Designing an antibody Fv against a Cro/C1-type helix-turn-helix protein

The target, a DNA-binding protein from Actinocrispum wychmicini, or possibly one domain of it: MLLLCHAVRMEMRDLQARIAENIKVLLAITGIRTQAALARGLGWEAAKITRLLQGKQEWTLSDIVTVGEAFRLDDPFLLTRPVTEVVGAIAPVATVNRQVTEADTRQ

The starting heavy and light variable domains: VH: QVQLQQSGAELVKPGASVKLSCKASGYTFTGYAMYWVKQRPGQGLEWIGEIEPDAGATNFNEKFKSKATLTVDKSSSTAYMQLSSLTSEDSAVYYCTRMDYRGYWGQGTLVTVSA VL: DIQMTQSPASLSVSVGETVTITCRASENLGAYLAWYQQKQGKSPQLLVYAASILADGVPSRFSGSGSGTQYSLKINSLQSEDFGSYYCQHFKDLSVTFGGGTKLEIK

Modelled complex:
Amino acid sequence: MLLLCHAVRMEMRDLQARIAENIKVLLAITGIRTQAALARGLGWEAAKITRLLQGKQEWTLSDIVTVGEAFRLDDPFLLTRPVTEVVGAIAPVATVNRQVTEADTRQ
Amino acid sequence: QVQLQQSGAELVKPGASVKLSCKASGYTFTGYAMYWVKQRPGQGLEWIGEIEPDAGATNFNEKFKSKATLTVDKSSSTAYMQLSSLTSEDSAVYYCTRMDYRGYWGQGTLVTVSA
Amino acid sequence: DIQMTQSPASLSVSVGETVTITCRASENLGAYLAWYQQKQGKSPQLLVYAASILADGVPSRFSGSGSGTQYSLKINSLQSEDFGSYYCQHFKDLSVTFGGGTKLEIK
Repeated sequence: MLLLCHAVRMEMRDLQARIAENIKVLLAITGIRTQAALARGLGWEAAKITRLLQGKQEWTLSDIVTVGEAFRLDDPFLLTRPVTEVVGAIAPVATVNRQVTEADTRQ
Repeated sequence: QVQLQQSGAELVKPGASVKLSCKASGYTFTGYAMYWVKQRPGQGLEWIGEIEPDAGATNFNEKFKSKATLTVDKSSSTAYMQLSSLTSEDSAVYYCTRMDYRGYWGQGTLVTVSA
Repeated sequence: DIQMTQSPASLSVSVGETVTITCRASENLGAYLAWYQQKQGKSPQLLVYAASILADGVPSRFSGSGSGTQYSLKINSLQSEDFGSYYCQHFKDLSVTFGGGTKLEIK
């Protein structure tokens, strides 16, 4: 049990860091650029986004789904995958009219 | 449909200032940062800085922090860059761009600083 | 500050050849790298973002690869319209730096 508990924590830490890094990349490539702009689009307090991206708060499944919808990901679990899979999922240009900024303007 | 239309060429004297414009259309102006890039004749690309139009927050390449001032007019969807205390080193083409994965760039504005 | 070293500075090649342009960074960039093409007298055009994802409308003969501190742009079966200058660009940590550029000349 101790070895399994230790391994799960190490993998969980890596998974949490991957989610944060993927979201930072998505912010940079979609033109949103700031954590504050993402928070406004999600209806979250800016401090929550900051803690999540710094690794000072863990992403919940609800957080992952909410952020995935803001980036128009059909599968929000892509945020746990290698960065090229996540970025590739927003690349299909024919459907890109549903960009995160369009979601922000709806609010 | 997205278009970044830049102001026309400028011929200015050393020591003067110039204000360049970049009018955006075809998208929600306040949803994307605007970047400015310098290119001297026969030379590479240099990032000057960026502005977030909604809040007016700026971020600069340290090299240009005292040279360039970035502003926006949200009502006209126009970004501006003012260059101060011009020297011959400021003679270049200046681009505005969204610099996101869609890759929209203005056509560039030539600034020539000549005595 | 992240430095970018791009090589070669210039290259003269024939149509149909394969070209590789290299960009080296002073620190790990992850997916925070893009490639641009600039034809003479024109604005730069995005070729590759997130290190390896082709921008919309870019022919499949272009490919980006690499990770960490070393990245490459490859052009298979060079066409006459591919001449011009090529730039790598990082956008990590809300900072932007372009490589010095590669001038590609067709024999």

Numbering is sequential along each chain, and antibody residues are marked heavy or light. The light chain starts against the target's helical E21 to I29 and V83 to V87, while the heavy chain covers I29 to R40. All structures and binding outcomes here are computed, not measured.

Heavy Y32 (CDR-H1) touches target T30 and G31, and heavy Y101 (CDR-H3) touches I29 and T30. True or false: heavy Y32T with Y101F would outperform the starting design in predicted binding. True, and it becomes the current lead. Heavy T32 meets target G31 and A103, while heavy F101 keeps the backbone hydrogen bond to I29 and reaches I90 and A91. These nonpolar neighbors may suit a ring without a hydroxyl, though either substitution could be responsible.

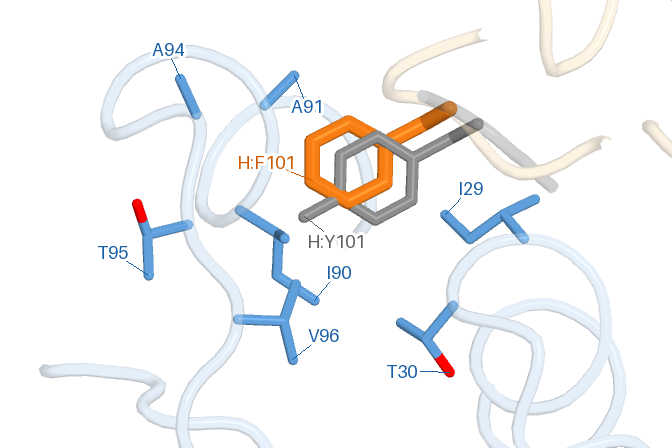
Heavy Y101F near target I29, T30, I90 and A91, with the old side chain gray, the new one orange and target residues blue. In every panel, a dashed line is a polar contact in that particular model; the text counts only contacts that most of the models share.

Heavy M99 (CDR-H3) has no stable contact, and light V96 (CDR-L3) grazes target R33. If heavy M99N and light V96I were made, would predicted binding suffer? No, it would improve, and both carry forward. The antibody repositions, and heavy N99 touches target R33 and bonds backbone to backbone with G31, while heavy Y35 loses R33. Light I96 still only grazes it, so the asparagine is the likelier, though unproven, contributor.

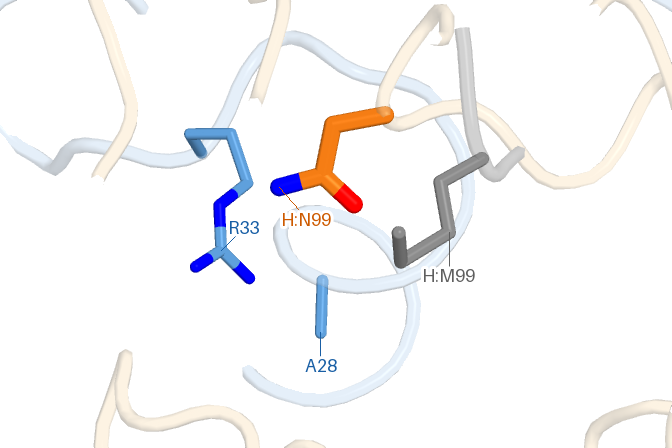
Heavy M99N near target A28 and R33.

Heavy T28 has a backbone hydrogen bond with target D104, and light F91 (CDR-L3) rests against target A28 and I29. What is the predicted outcome of heavy T28I with light F91W? A large reduction. No reliable complex emerges, so any explanation is tentative, but the larger indole may not fit.

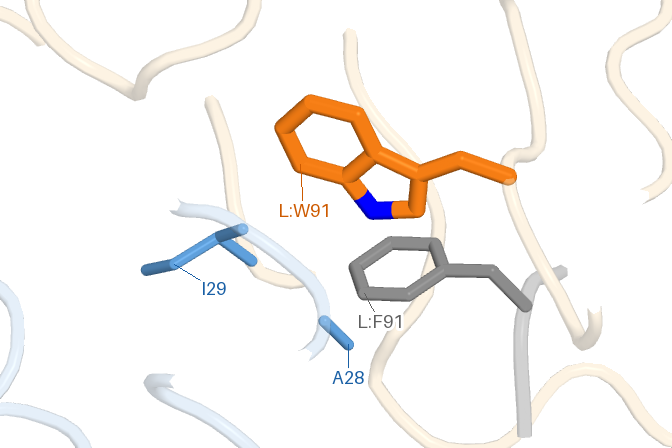
Light F91W beside target A28 and I29.

In CDR-H1, heavy T30 has no lasting contact, while heavy A33 touches target R33 and bonds to the G31 backbone. True or false: heavy T30D with A33P would beat the current lead in predicted binding. False, it would fall far short, with no dependable placement. Proline lacks an amide hydrogen and could break that backbone pairing, although the aspartate may also matter.

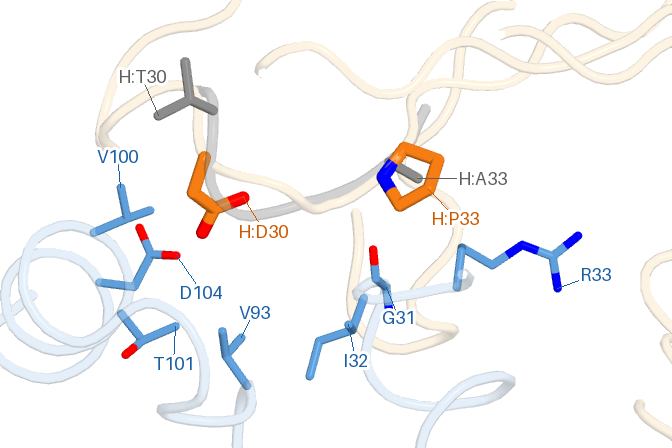
Heavy A33P and T30D, overlaid on the earlier pose, near target G31, R33 and D104.

Heavy G31 (CDR-H1) brushes target G31, and light A31 (CDR-L1) contacts target V25 and V83. Would heavy G31K with light A31V hurt modelled binding? No, it would help, giving a new lead. The antibody shifts, and light Y32 loses its hydrogen bond to target E21. Both substituted positions keep their partners, so contacts do not explain the gain, though valine may fill the hydrophobic patch better.

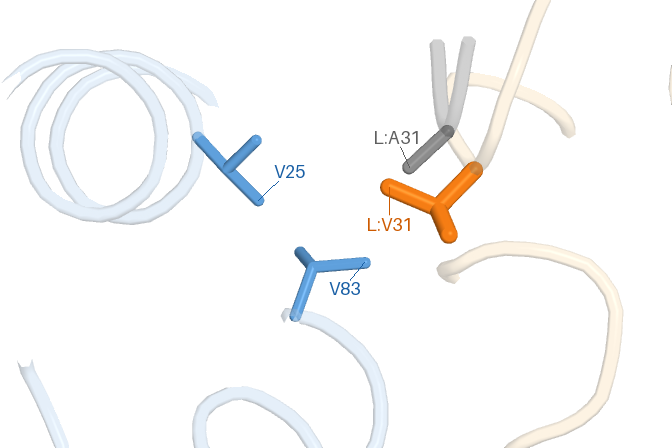
Light A31V beside target V25 and V83.

Heavy N99 lies against target G31 and R33. What does heavy N99F do to predicted binding? It reduces it sharply. The complex rearranges and heavy F99 only skims target A28, although heavy Y35 regains R33. A bulky ring probably disturbs the close backbone approach to G31.

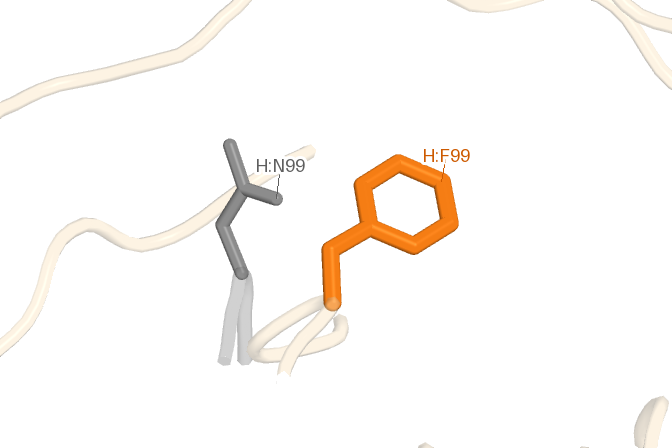
Heavy N99F, with the old binder overlaid on the new pose and no target residue near enough to draw.

Heavy A55 (CDR-H2) grazes target R40, and light I53 (CDR-L2) contacts V87. True or false: heavy A55F with light I53R would surpass the current lead in computed binding. False, it would underperform. Heavy F55 leans on target R40, light R53 reaches V87 and G88, and light Y32 regains its bond to E21. Added contacts do not explain a loss, but placing a charge on a nonpolar patch may be costly.

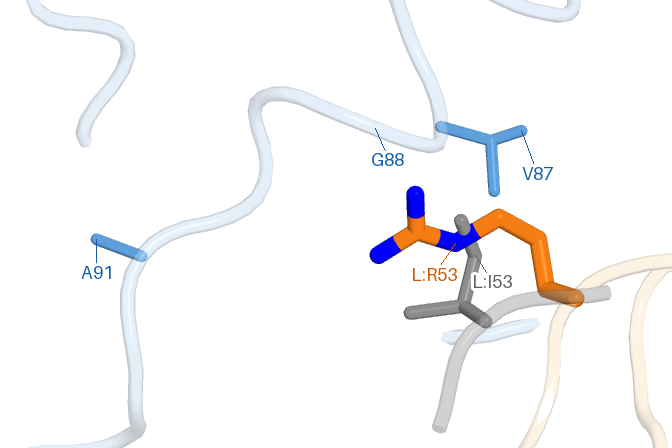
Light I53R near target V87, G88 and A91.

Heavy N99 meets target G31 and R33, and light Y32 (CDR-L1) covers V25 and A28. With heavy N99L and light Y32W, would predicted binding suffer? Yes, severely, and the complex cannot be placed with confidence. Leucine removes a polar side chain and tryptophan adds bulk against a helix, so either could be the cause.

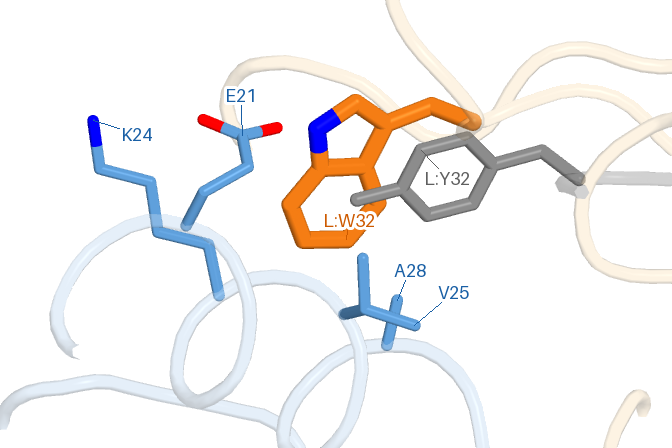
Light Y32W near target E21, K24, V25 and A28.

Light I53 sits against target V87. What is the predicted outcome of light I53F? An improvement, and this design takes the lead. In an adjusted pose, the ring spans target T84, V87 and G88, light Y32 bonds to E21, and heavy E52 reaches A37. Glycine leaves the helix surface open, which probably suits a flat, uncharged ring.

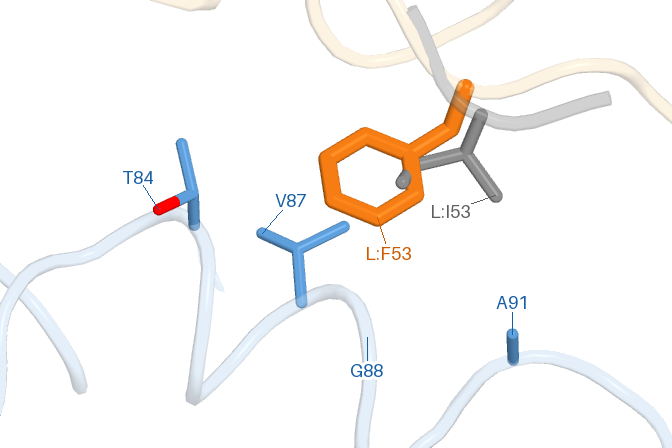
Light I53F beside target T84, V87, G88 and A91.

Light F91 still contacts target A28 and I29. True or false: light F91W alone would outperform the current lead in modelled binding. False, it would do far worse, with no credible complex. This substitution suffices to cause the loss, suggesting too little room for tryptophan.

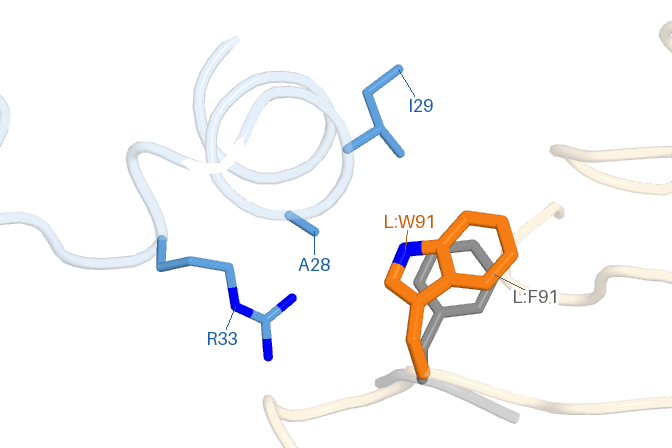
Light F91W near target A28, I29 and R33.

Heavy D100 (CDR-H3) rests on target T30. If heavy D100F were made, would predicted binding suffer? Yes, greatly. The antibody moves, heavy F100 finds no steady partner, and heavy N99 trades target G31 and R33 for a bond to the T30 backbone. Aspartate may help maintain the loop's shape.

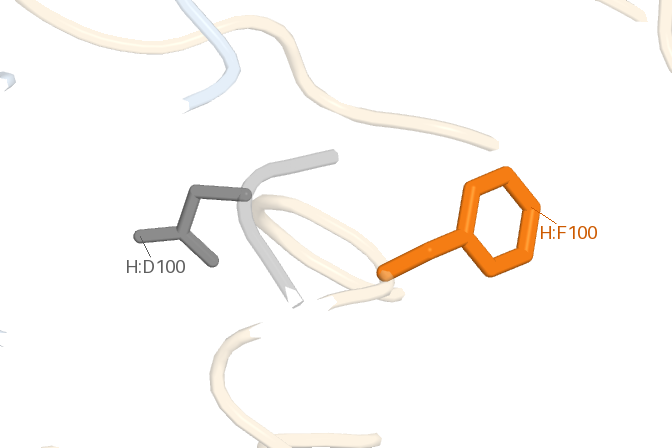
Heavy D100F, with the old binder overlaid on the new pose and no target residue within drawing range.

Heavy E52 (CDR-H2) touches target A37 and forms a salt bridge with R40, while light V31 contacts V25 and V83. What is the computed outcome of heavy E52Q with light V31W? A steep reduction. Heavy Q52 hydrogen-bonds to target T34 and R40, light W31 exchanges V25 for T84, and light A50 loses V87. Crowding by tryptophan, the lost charge or both may be responsible.

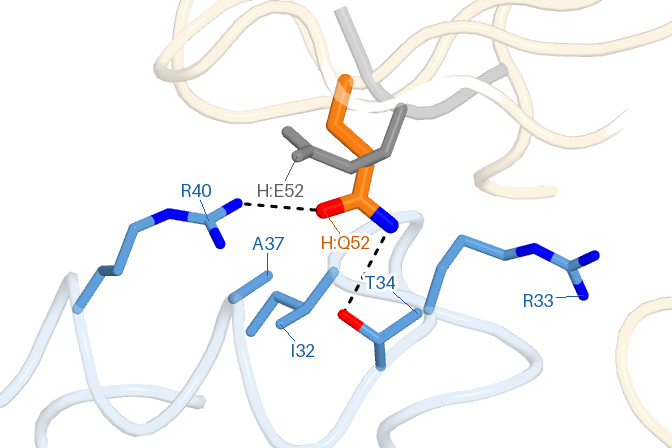
Heavy E52Q near target T34, A37 and R40.

Heavy E52 pairs with target R40, and heavy D100 touches T30. True or false: heavy E52Q with D100T would beat the current lead in predicted binding. False, it would underperform. In a changed pose, heavy Q52 bonds to the target I32 backbone, heavy T100 keeps T30, and heavy A33 loses R33. Two negative charges disappear near an arginine-bearing surface, but their effects cannot be separated.

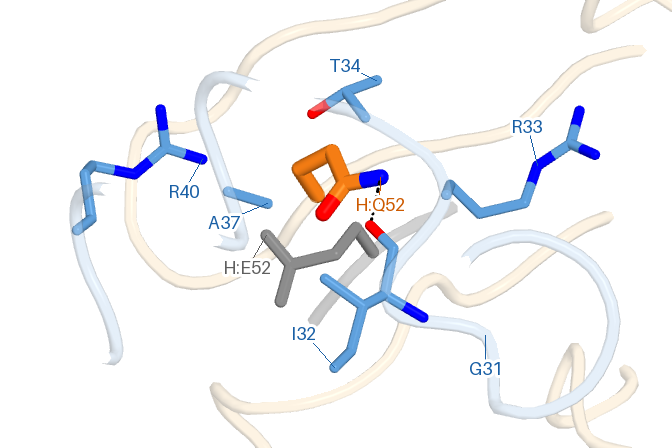
Heavy E52Q near target I32, R33 and R40.

Heavy E52 meets target A37 and R40, and light D56 (CDR-L2) brushes A94 and T95. Would heavy E52L with light D56Y weaken modelled binding? No, it would hold about steady, and the lead stays. The antibody resettles with heavy L52 against target R33 and T34, and light Y56 against T95 and R98. The salt bridge seems replaceable here, perhaps because new packing compensates.

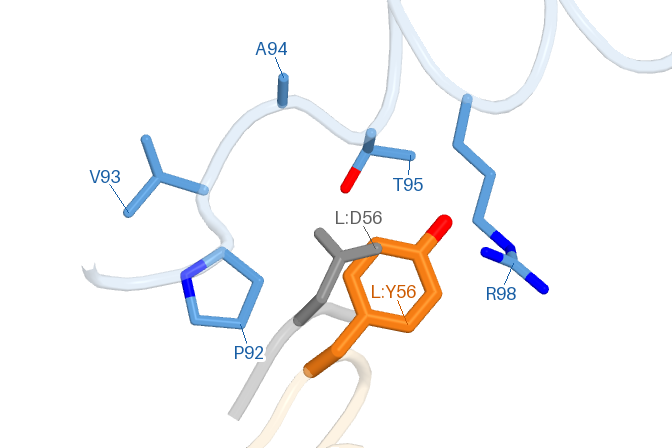
Light D56Y near target A94, T95 and R98.

Heavy D100 again starts against target T30. What is the predicted outcome of heavy D100S? A large reduction. The complex shifts, and serine only grazes target I29, T30 and G31. With both small and large replacements faring poorly, aspartate's particular shape or charge probably matters.

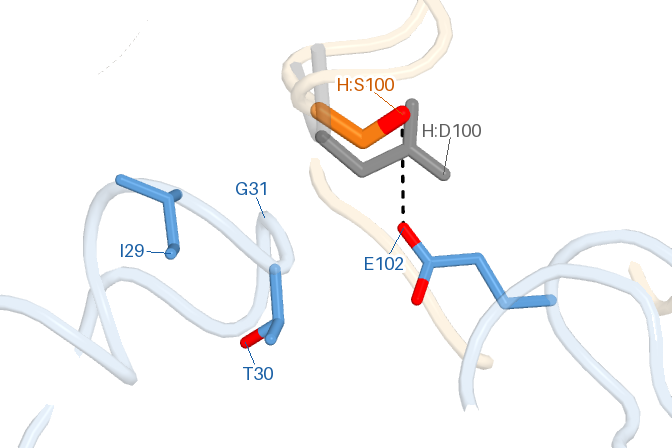
Heavy D100S near target I29, T30 and G31.

Heavy D54 (CDR-H2) forms a salt bridge with target R40, and heavy F101 covers I29. True or false: heavy D54Y with F101S would outperform the current lead in predicted binding. False, it would trail badly. In an altered pose, heavy Y54 lies against target R40 and heavy S101 bonds to the I29 backbone. Losing the charge pair, the hydrophobic cover or both is the likely cost.

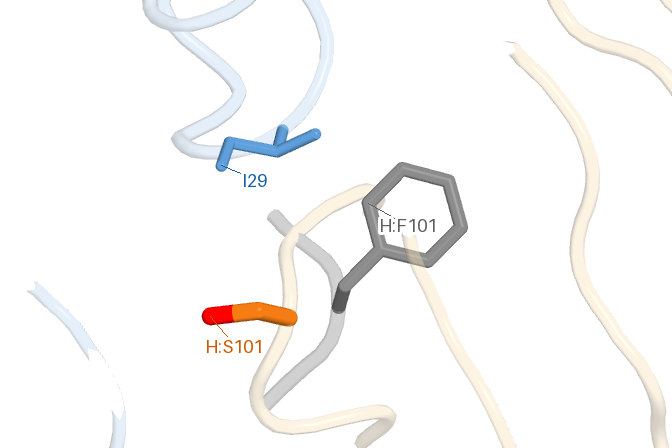
Heavy F101S near target I29, with the old binder overlaid on the new pose.

The best design carries heavy G31K, Y32T, M99N and Y101F with light A31V, I53F and V96I, and is predicted to bind far better than the start: VH: QVQLQQSGAELVKPGASVKLSCKASGYTFTKTAMYWVKQRPGQGLEWIGEIEPDAGATNFNEKFKSKATLTVDKSSSTAYMQLSSLTSEDSAVYYCTRNDFRGYWGQGTLVTVSA VL: DIQMTQSPASLSVSVGETVTITCRASENLGVYLAWYQQKQGKSPQLLVYAASFLADGVPSRFSGSGSGTQYSLKINSLQSEDFGSYYCQHFKDLSITFGGGTKLEIK

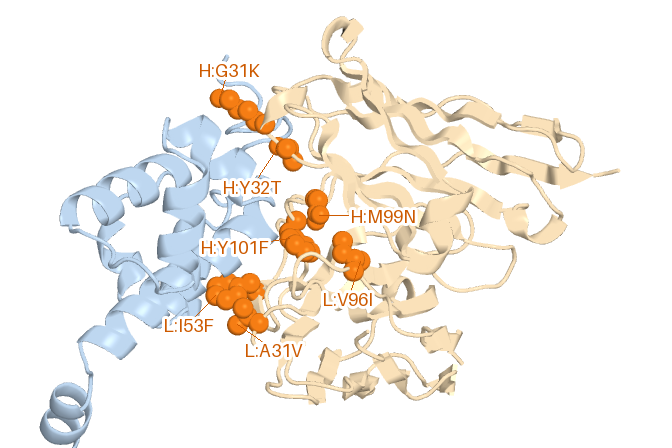
The final complex, with the target pale blue, the antibody pale orange and side chains that differ from the start as orange spheres.

Against this target, the predictions favor well-fitted hydrophobic side chains on the helices: light F53 over target T84, V87 and G88, light V31 at V25 and V83, light Y32 and F91 around A28, and heavy F101 on I29. At the target loop, they favor heavy A33 and N99 pairing with the G31 backbone and heavy D100 beside T30. Acidic heavy E50 meets target R33, and heavy E52 and D54 meet R40, although position 52 accepts leucine alongside light D56Y. Heavy K31 sits near the like charge of target R72, so its value is uncertain.

The clearest things to avoid are tryptophan at light 91, phenylalanine at heavy 99 and replacement of heavy D100. Evidence from paired substitutions also cautions against proline at heavy 33, serine at heavy 101, arginine at light 53 and tryptophan at light 31 or 32.